The target was the bacterial toxin RelG, with the sequence: MTWTVEFDDSAAKELRKLDRQAQQEILKYFRERIATNNDPRCFGKPLSQNLTGLWRYRVRDYRMICTIEDHRLVVLVLQVGHRKKIYK

The starting nanobody (VHH), numbered sequentially along its chain, was: QVQLVETGGGLVQPGGSLRLSCTASGYNSGSYAANWVRQAPGKGLEWLSGIDQLGNIRYYVDSVKGRFTISRDNAKNTLYLQMNSLQPDDTAVYFCARALSPFSPSPKGYWGQGTQVTVSS

The two are predicted to dock like this:
């Protein structure tokens, strides 16, 4: 069973604002690591508190916040952002 | 010669379902992303959904999310759009387009002649 990755409209808008290299690296990451036959949780970190149920993935200085929908075998990307924005 | 041919359109009642197909020839479809686009009577083009080269990364605009599913079978050079819960405002000519990204149409993309979908009681 192969997982697929979907982008929410807000995450797609955020991704499009990044430079081309960053977009390509993030999409390559999802294609090679997440959209596979393996459990997508292996590469992610579960979030807690007010973000319980969500998962974070990392590509260099970028972070992607996702929900994992087991019934559809879909990782839904909800947010894409630079780590510096999260720090402040 | 690059060609894209859409099929599967027709007349359906509100709430109905259709599956559109887009068959590519003249190139290896698995080397390109692809999009579905529609044009309603008297309206401009509306980009609906995109899919990456291998079918693993997908995008939907909010108006069709949850109702439409994009997929592909690269062995058959074919792109699909499964449309469920159709409503009258989904009435349009539907086109498939070759693309460089699942998130934007190709600036010089190829697309077919389209297939008519009509949703009416």
């Amino acid at each position: 069973m192969t997982w697929t990755v979907e982008f929410d409209d807000s995450a797609a808008k955020e991704l499009r604002k990044l430079d081309r290299q960053a977009q390509q690296e993030i999409l390559k990451y999802f294609r090679e690591r997440i959209a596979t036959n393996n459990d997508p949780r292996c590469f992610g970190k579960p979030l807690s508190q007010n973000l319980t149920g969500l998962w974070r993935y990392r590509v260099r200085d970028y972070r992607m916040i996702c929900t994992i929908e087991d019934h559809r075998l879909v990782v839904l990307v909800l947010q894409v952002g630079h780590r510096k924005k999260i720090y402040k | 010669q690059v060609q894209l041919v859409e099929t599967g359109g027709g007349l359906v009642q509100p709430g109905g379902s259709l599956r559109l197909s887009c068959t590519a020839s003249g190139y290896n479809s698995g080397s390109y992303a692809a999009n579905w686009v529609r044009q309603a009577p008297g309206k401009g083009l509306e980009w609906l959904s995109g899919i990456d080269q291998l079918g693993n990364i997908r995008y939907y605009v909010d108006s069709v999310k949850g109702r439409f599913t994009i997929s592909r079978d690269n062995a058959k050079n074919t792109l699909y759009l499964q449309m469920n819960s159709l409503q009258p405002d989904d009435t349009a000519v539907y086109f498939c387009a070759r693309a460089l990204s699942p998130f934007s149409p190709s600036p010089k993309g190829y697309w077919g002649q389209g297939t008519q979908v009509t949703v009416s009681s």

All structures and binding effects described here were computed, and none was tested by experiment.

The starting nanobody served as the first template, the best design so far against which a mutant was compared. The swap F103D replaced its CDR3 residue Phe103, which lay against target Phe7, Ala12, Leu15 and Leu27. The mutant was predicted to bind far worse and was discarded. It could not be placed reliably on RelG, probably because a carboxylate is costly to bury among nonpolar side chains that cannot replace the water around it.

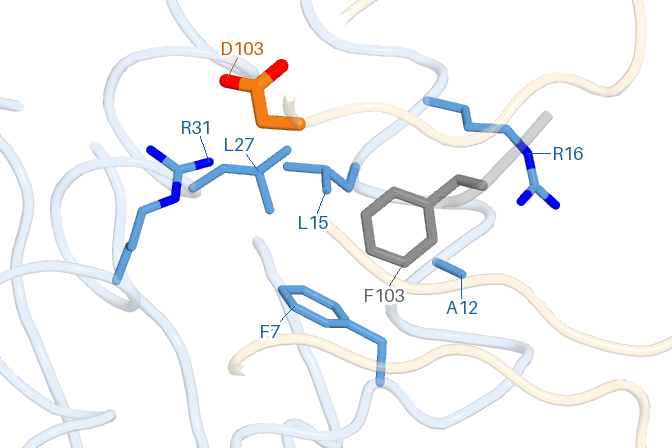
F103D laid onto the template's pose, with the old side chain in gray, the new one in orange, and target residues including Phe7, Ala12, Leu15 and Leu27 in blue. Throughout, dashed lines are the polar contacts of just the one model drawn; a bond that most other predictions lack is treated as absent in the text.

In CDR2, L54Y changed a leucine that had no consistent contact with the target. This mutant scored about level with the template and was not kept. Tyr54 rested against target Arg31, but the added contact apparently contributed little.

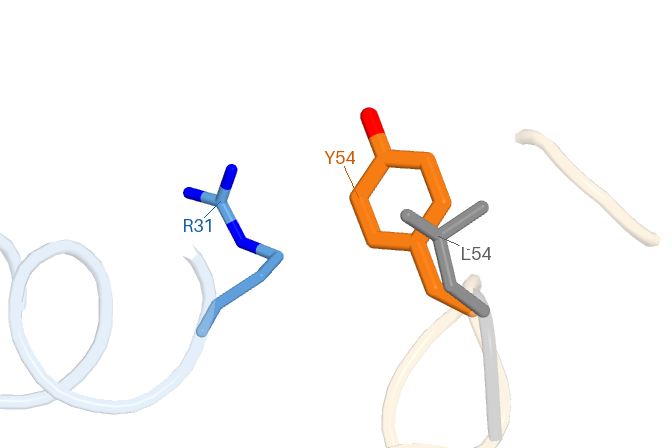
The L54Y swap beside target Arg31.

D52N removed the charge from CDR2 residue Asp52, which formed a salt bridge with target Arg31. The result was inferior by the score, so the aspartate stayed. Asn52 only grazed Arg31, and new contacts from binder Leu54 to target Arg31 and from binder Arg58 to target Thr4 did not compensate. Since asparagine is almost the same size as aspartate, the lost charge was the likely cause.

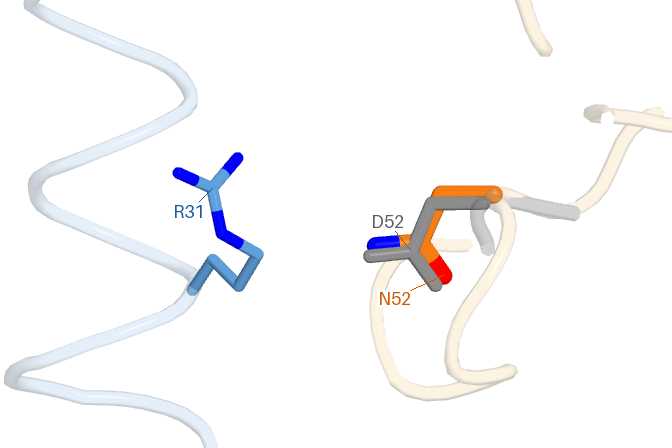
The D52N swap with target Arg31.

Tyr59 of CDR2, which hydrogen-bonded to target Asp9 and touched Ala12, was shortened by Y59V. The swap was predicted to be harmless but offered no gain, and the template stood. Val59 met target Phe7 instead, while binder Arg58 picked up a contact with target Thr4. The tyrosine's hydrogen bond thus seemed dispensable, or was offset by these contacts.

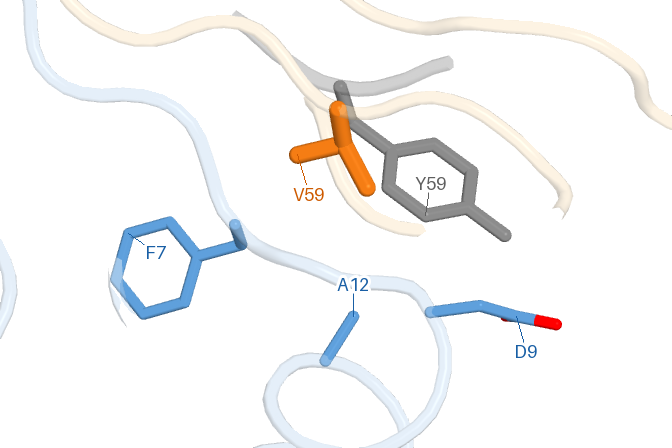
Y59V shown with target Phe7, Asp9 and Ala12.

The I57A mutant trimmed CDR2 residue Ile57, which nestled against target Phe7, Leu27 and Arg31. It scored far below the template and was dropped. No dependable model of the complex emerged. A lone methyl group presumably could not cover the largely hydrophobic surface that the branched isoleucine had occupied.

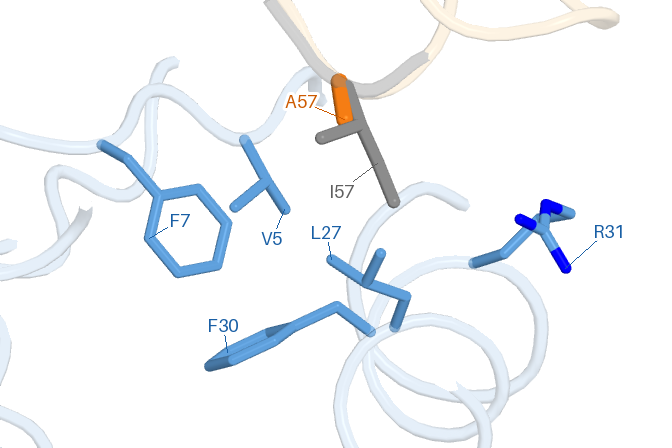
I57A overlaid on the template's pose, among target Val5, Phe7, Leu27, Phe30 and Arg31.

Y59R returned to binder Tyr59, putting a positive charge where the ring had met target Asp9 and Ala12. Predicted binding was far worse, and the tyrosine was retained. The mutant had no trustworthy bound arrangement, so contacts could not explain the loss. Although Asp9 offered an opposite charge, a long, charged side chain may have been poorly accommodated so near the target's nonpolar Phe7 and Ala12.

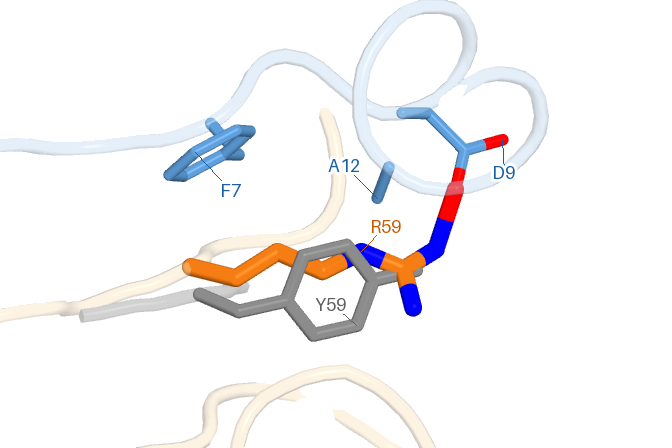
Y59R shown with target Phe7, Asp9 and Ala12.

The swap N56D altered CDR2 residue Asn56, which touched target Ala35 and shared a backbone hydrogen bond with Val5. The mutant was equivalent by the score and was not adopted. Asp56 preserved both interactions, as was reasonable for a bond made by main-chain atoms and a side chain of nearly unchanged shape.

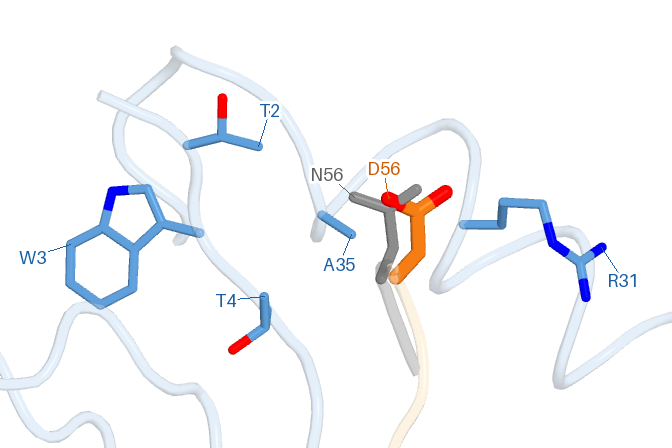
N56D with nearby target residues, including Thr4, Arg31 and Ala35.

In CDR3, S101E placed a glutamate at Ser101, which had no stable partner on the target. This mutant scored above the template and took its place. Glu101 made only glancing contact with target Arg20, Gln23 and Gln24, too little to explain the gain clearly. Attraction to the target's nearby positive charge, which needs no close contact, was one possibility.

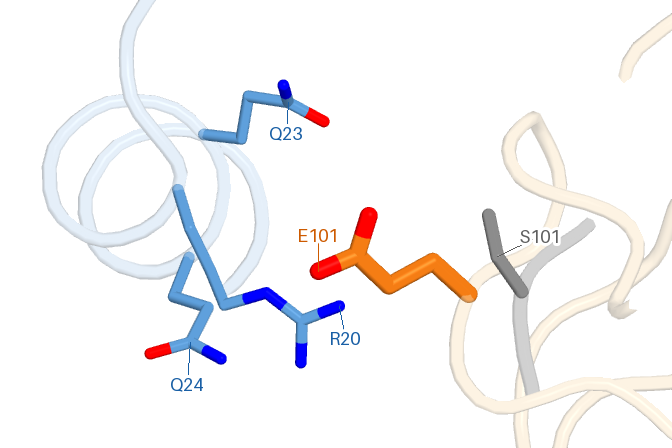
The S101E swap near target Arg20, Gln23 and Gln24.

On the template now carrying S101E, R58W replaced CDR2 residue Arg58, whose backbone hydrogen-bonded to that of target strand residues Val5 and Phe7. The swap was predicted to be very harmful and was rejected. The complex could no longer be modeled with confidence. Tryptophan can make the same backbone bonds in principle, so its rigid bulk may have obstructed the pairing, or the arginine's charge may have mattered near target Glu6.

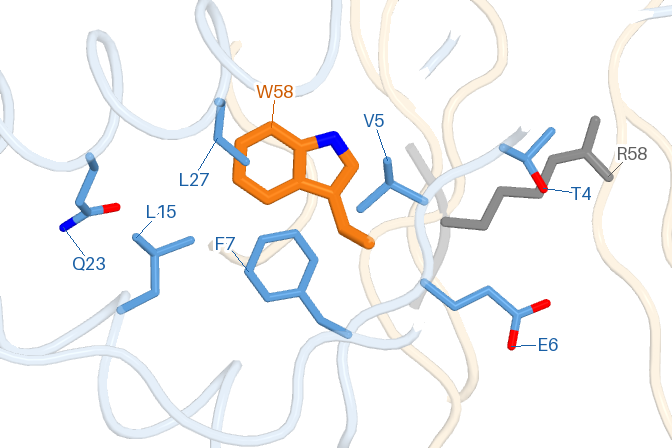
R58W superimposed on the template's pose, with target residues including Thr4, Val5, Glu6 and Phe7.

I57M exchanged binder Ile57, in contact with target Phe7, Leu27 and Arg31, for a longer, unbranched side chain. The mutant was predicted to bind worse and was set aside. Met57 kept Leu27 and Arg31 and reached target Phe30, but it left Phe7, and the salt bridge from binder Asp52 to Arg31 disappeared. The site therefore appeared to select for shape as well as hydrophobicity.

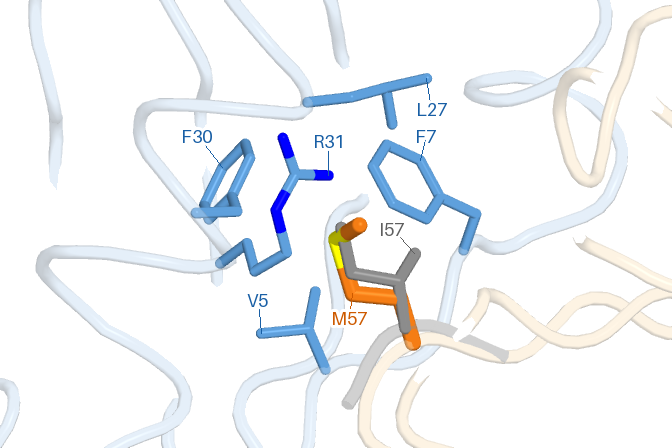
I57M among target Val5, Phe7, Leu27, Phe30 and Arg31.

Gly55 of CDR2, which just brushed target Thr4, acquired a side chain in G55H. The mutant scored below the template, which was left unchanged. His55 found no lasting partner, although binder Leu54 now touched target Arg31 and binder Glu101 formed a salt bridge with target Arg20. These contacts did not account for the decline; the loop may have needed a backbone conformation that glycine adopts most easily.

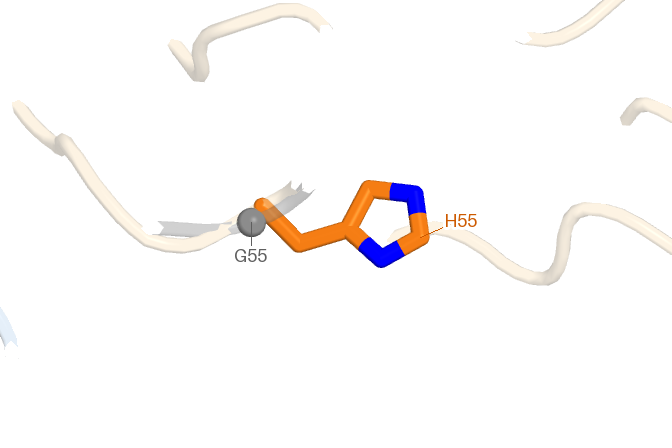
The G55H swap, with no target residue close enough to be drawn.

P105R introduced an arginine at CDR3 residue Pro105, which made marginal contact with target Arg16. The mutant was superior by the score and became the template. Arg105 lay against Arg16, bringing two positive charges together, so simple electrostatics did not explain the result. Contact between the long side chains may have helped, but removing proline's constraint on the loop was also a plausible cause.

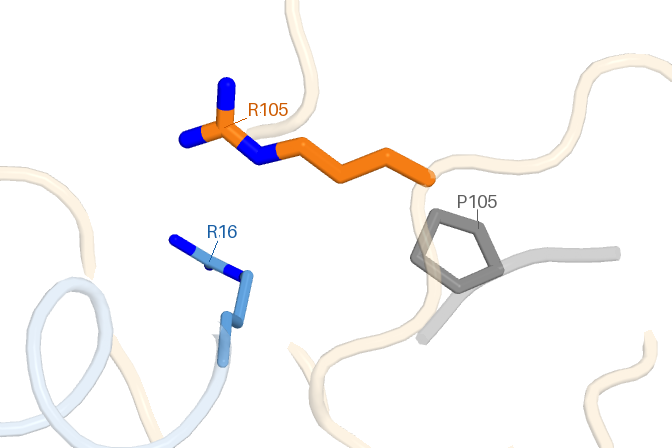
The P105R swap beside target Arg16.

With S101E/P105R in place, N56I put a hydrophobic residue at binder Asn56, the partner of target Val5 and Ala35. Predicted binding was essentially unchanged, and the swap was not carried forward. Ile56 held the backbone bond to Val5 but lost Ala35. Binder Arg58 gained a hydrogen bond to target Thr4 and a salt bridge with Glu6, while approaching the like charge of target Arg72. As with N56D, the backbone seemed to matter more than the side chain.

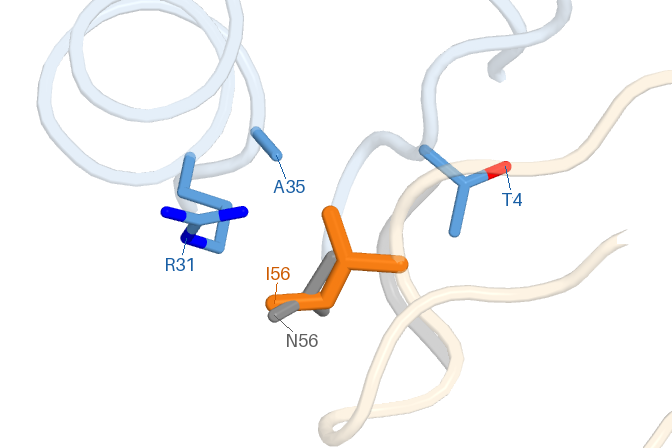
N56I shown with target Thr4, Arg31 and Ala35.

The swap P102L replaced Pro102, a CDR3 residue without persistent target contact. It was predicted to be helpful and joined the template. Leu102 settled against target Leu27, as did binder Glu101. In CDR2, Gln53 gained a hydrogen bond to target Arg31, and Ile57 reached target Val5. The leucine probably extended the hydrophobic interface, and the loss of proline may have let the loops seat more closely.

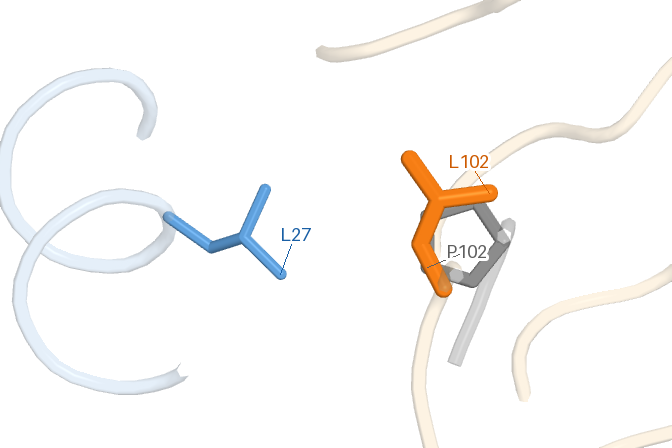
The P102L swap next to target Leu27.

In the S101E/P102L/P105R template, R105H changed binder Arg105, which sat near the like charge of target Arg16. The two designs scored about the same, so arginine remained. His105 had no regular contact with the target. This suggested that the earlier gain at this position owed more to losing proline than to any particular arginine interaction.

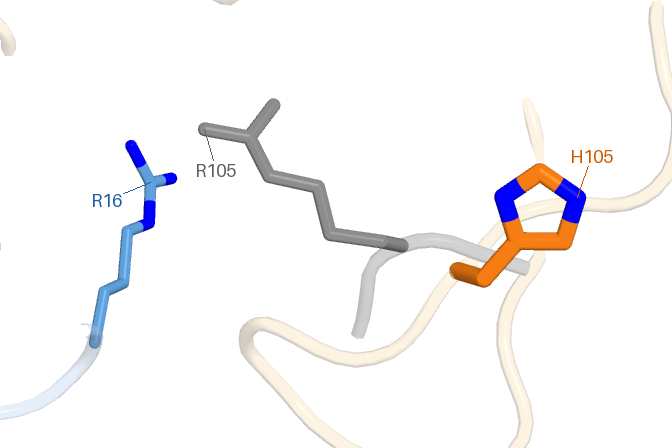
The R105H swap with target Arg16.

I57Y placed an aromatic ring at binder Ile57, by then in contact with target Val5, Phe7, Leu27 and Arg31. The mutant was greatly inferior by the score and was discarded. It yielded no convincing bound structure. Tyrosine was probably too large for the site, which, together with the alanine and methionine results, pointed to a close fit around isoleucine.

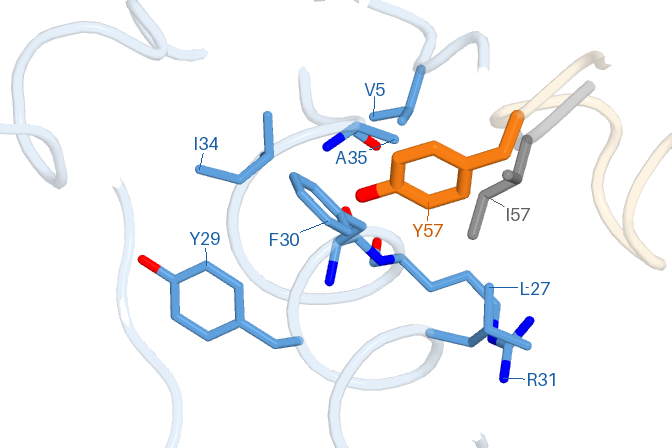
I57Y laid onto the template's pose, with target residues including Val5, Leu27, Phe30 and Arg31.

F103L substituted leucine for binder Phe103, whose ring touched target Phe7, Ala12, Leu15, Arg16 and Leu27. The swap was predicted to be neutral and was not retained. Leu103 contacted only Leu15 and Arg16, and binder Gln53 lost its hydrogen bond to target Arg31. Set beside F103D, this implied that nonpolar character mattered more here than the aromatic ring itself.

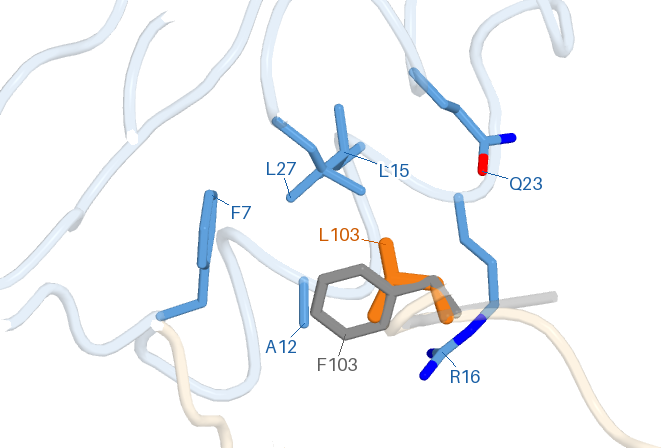
F103L among target residues including Phe7, Ala12, Leu15, Arg16 and Leu27.

The best design overall was S101E/P102L/P105R, which had a confidently modeled interface and was predicted to bind far better than the starting nanobody. Its sequence was: QVQLVETGGGLVQPGGSLRLSCTASGYNSGSYAANWVRQAPGKGLEWLSGIDQLGNIRYYVDSVKGRFTISRDNAKNTLYLQMNSLQPDDTAVYFCARALELFSRSPKGYWGQGTQVTVSS

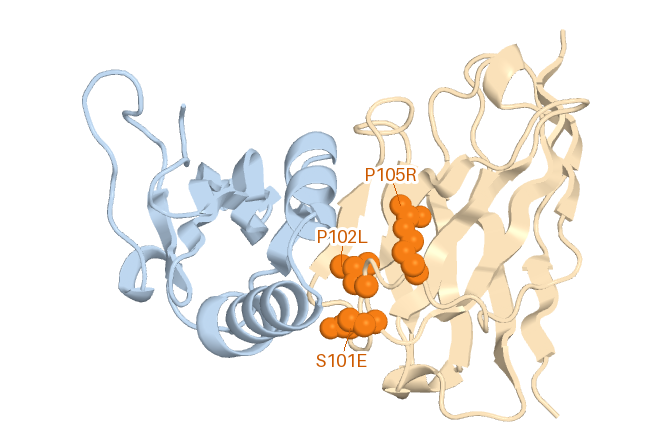
The whole final complex, with RelG in pale blue, the nanobody in pale orange and the S101E/P102L/P105R side chains as orange spheres.

Taken together, the predictions favored a binder that paired its CDR2 backbone with the RelG strand at Val5 and Phe7 and covered the adjoining hydrophobic surface around Leu15 and Leu27. Binder positions 56 and 58 supplied the pairing; the former accepted aspartate or isoleucine, whereas the latter did not tolerate tryptophan. The hydrophobic cover was best provided by isoleucine at binder position 57, leucine at 102 and a sizable nonpolar residue, phenylalanine or leucine, at 103. Target Arg31 favored acidic and polar partners: in the final model it formed salt bridges with binder Asp52 and Glu101 and a hydrogen bond with Gln53. Glycine was preferred to histidine at binder position 55, and either arginine or histidine served in place of proline at 105.

The changes to avoid in the binder were reshaping Ile57, neutralizing Asp52, and introducing aspartate at 103, arginine at 59 or tryptophan at 58. Extra contacts alone were an unreliable guide, since several mutants gained them without scoring higher. The predicted gains all came from CDR3 positions that had made little or no contact, with the established core left intact.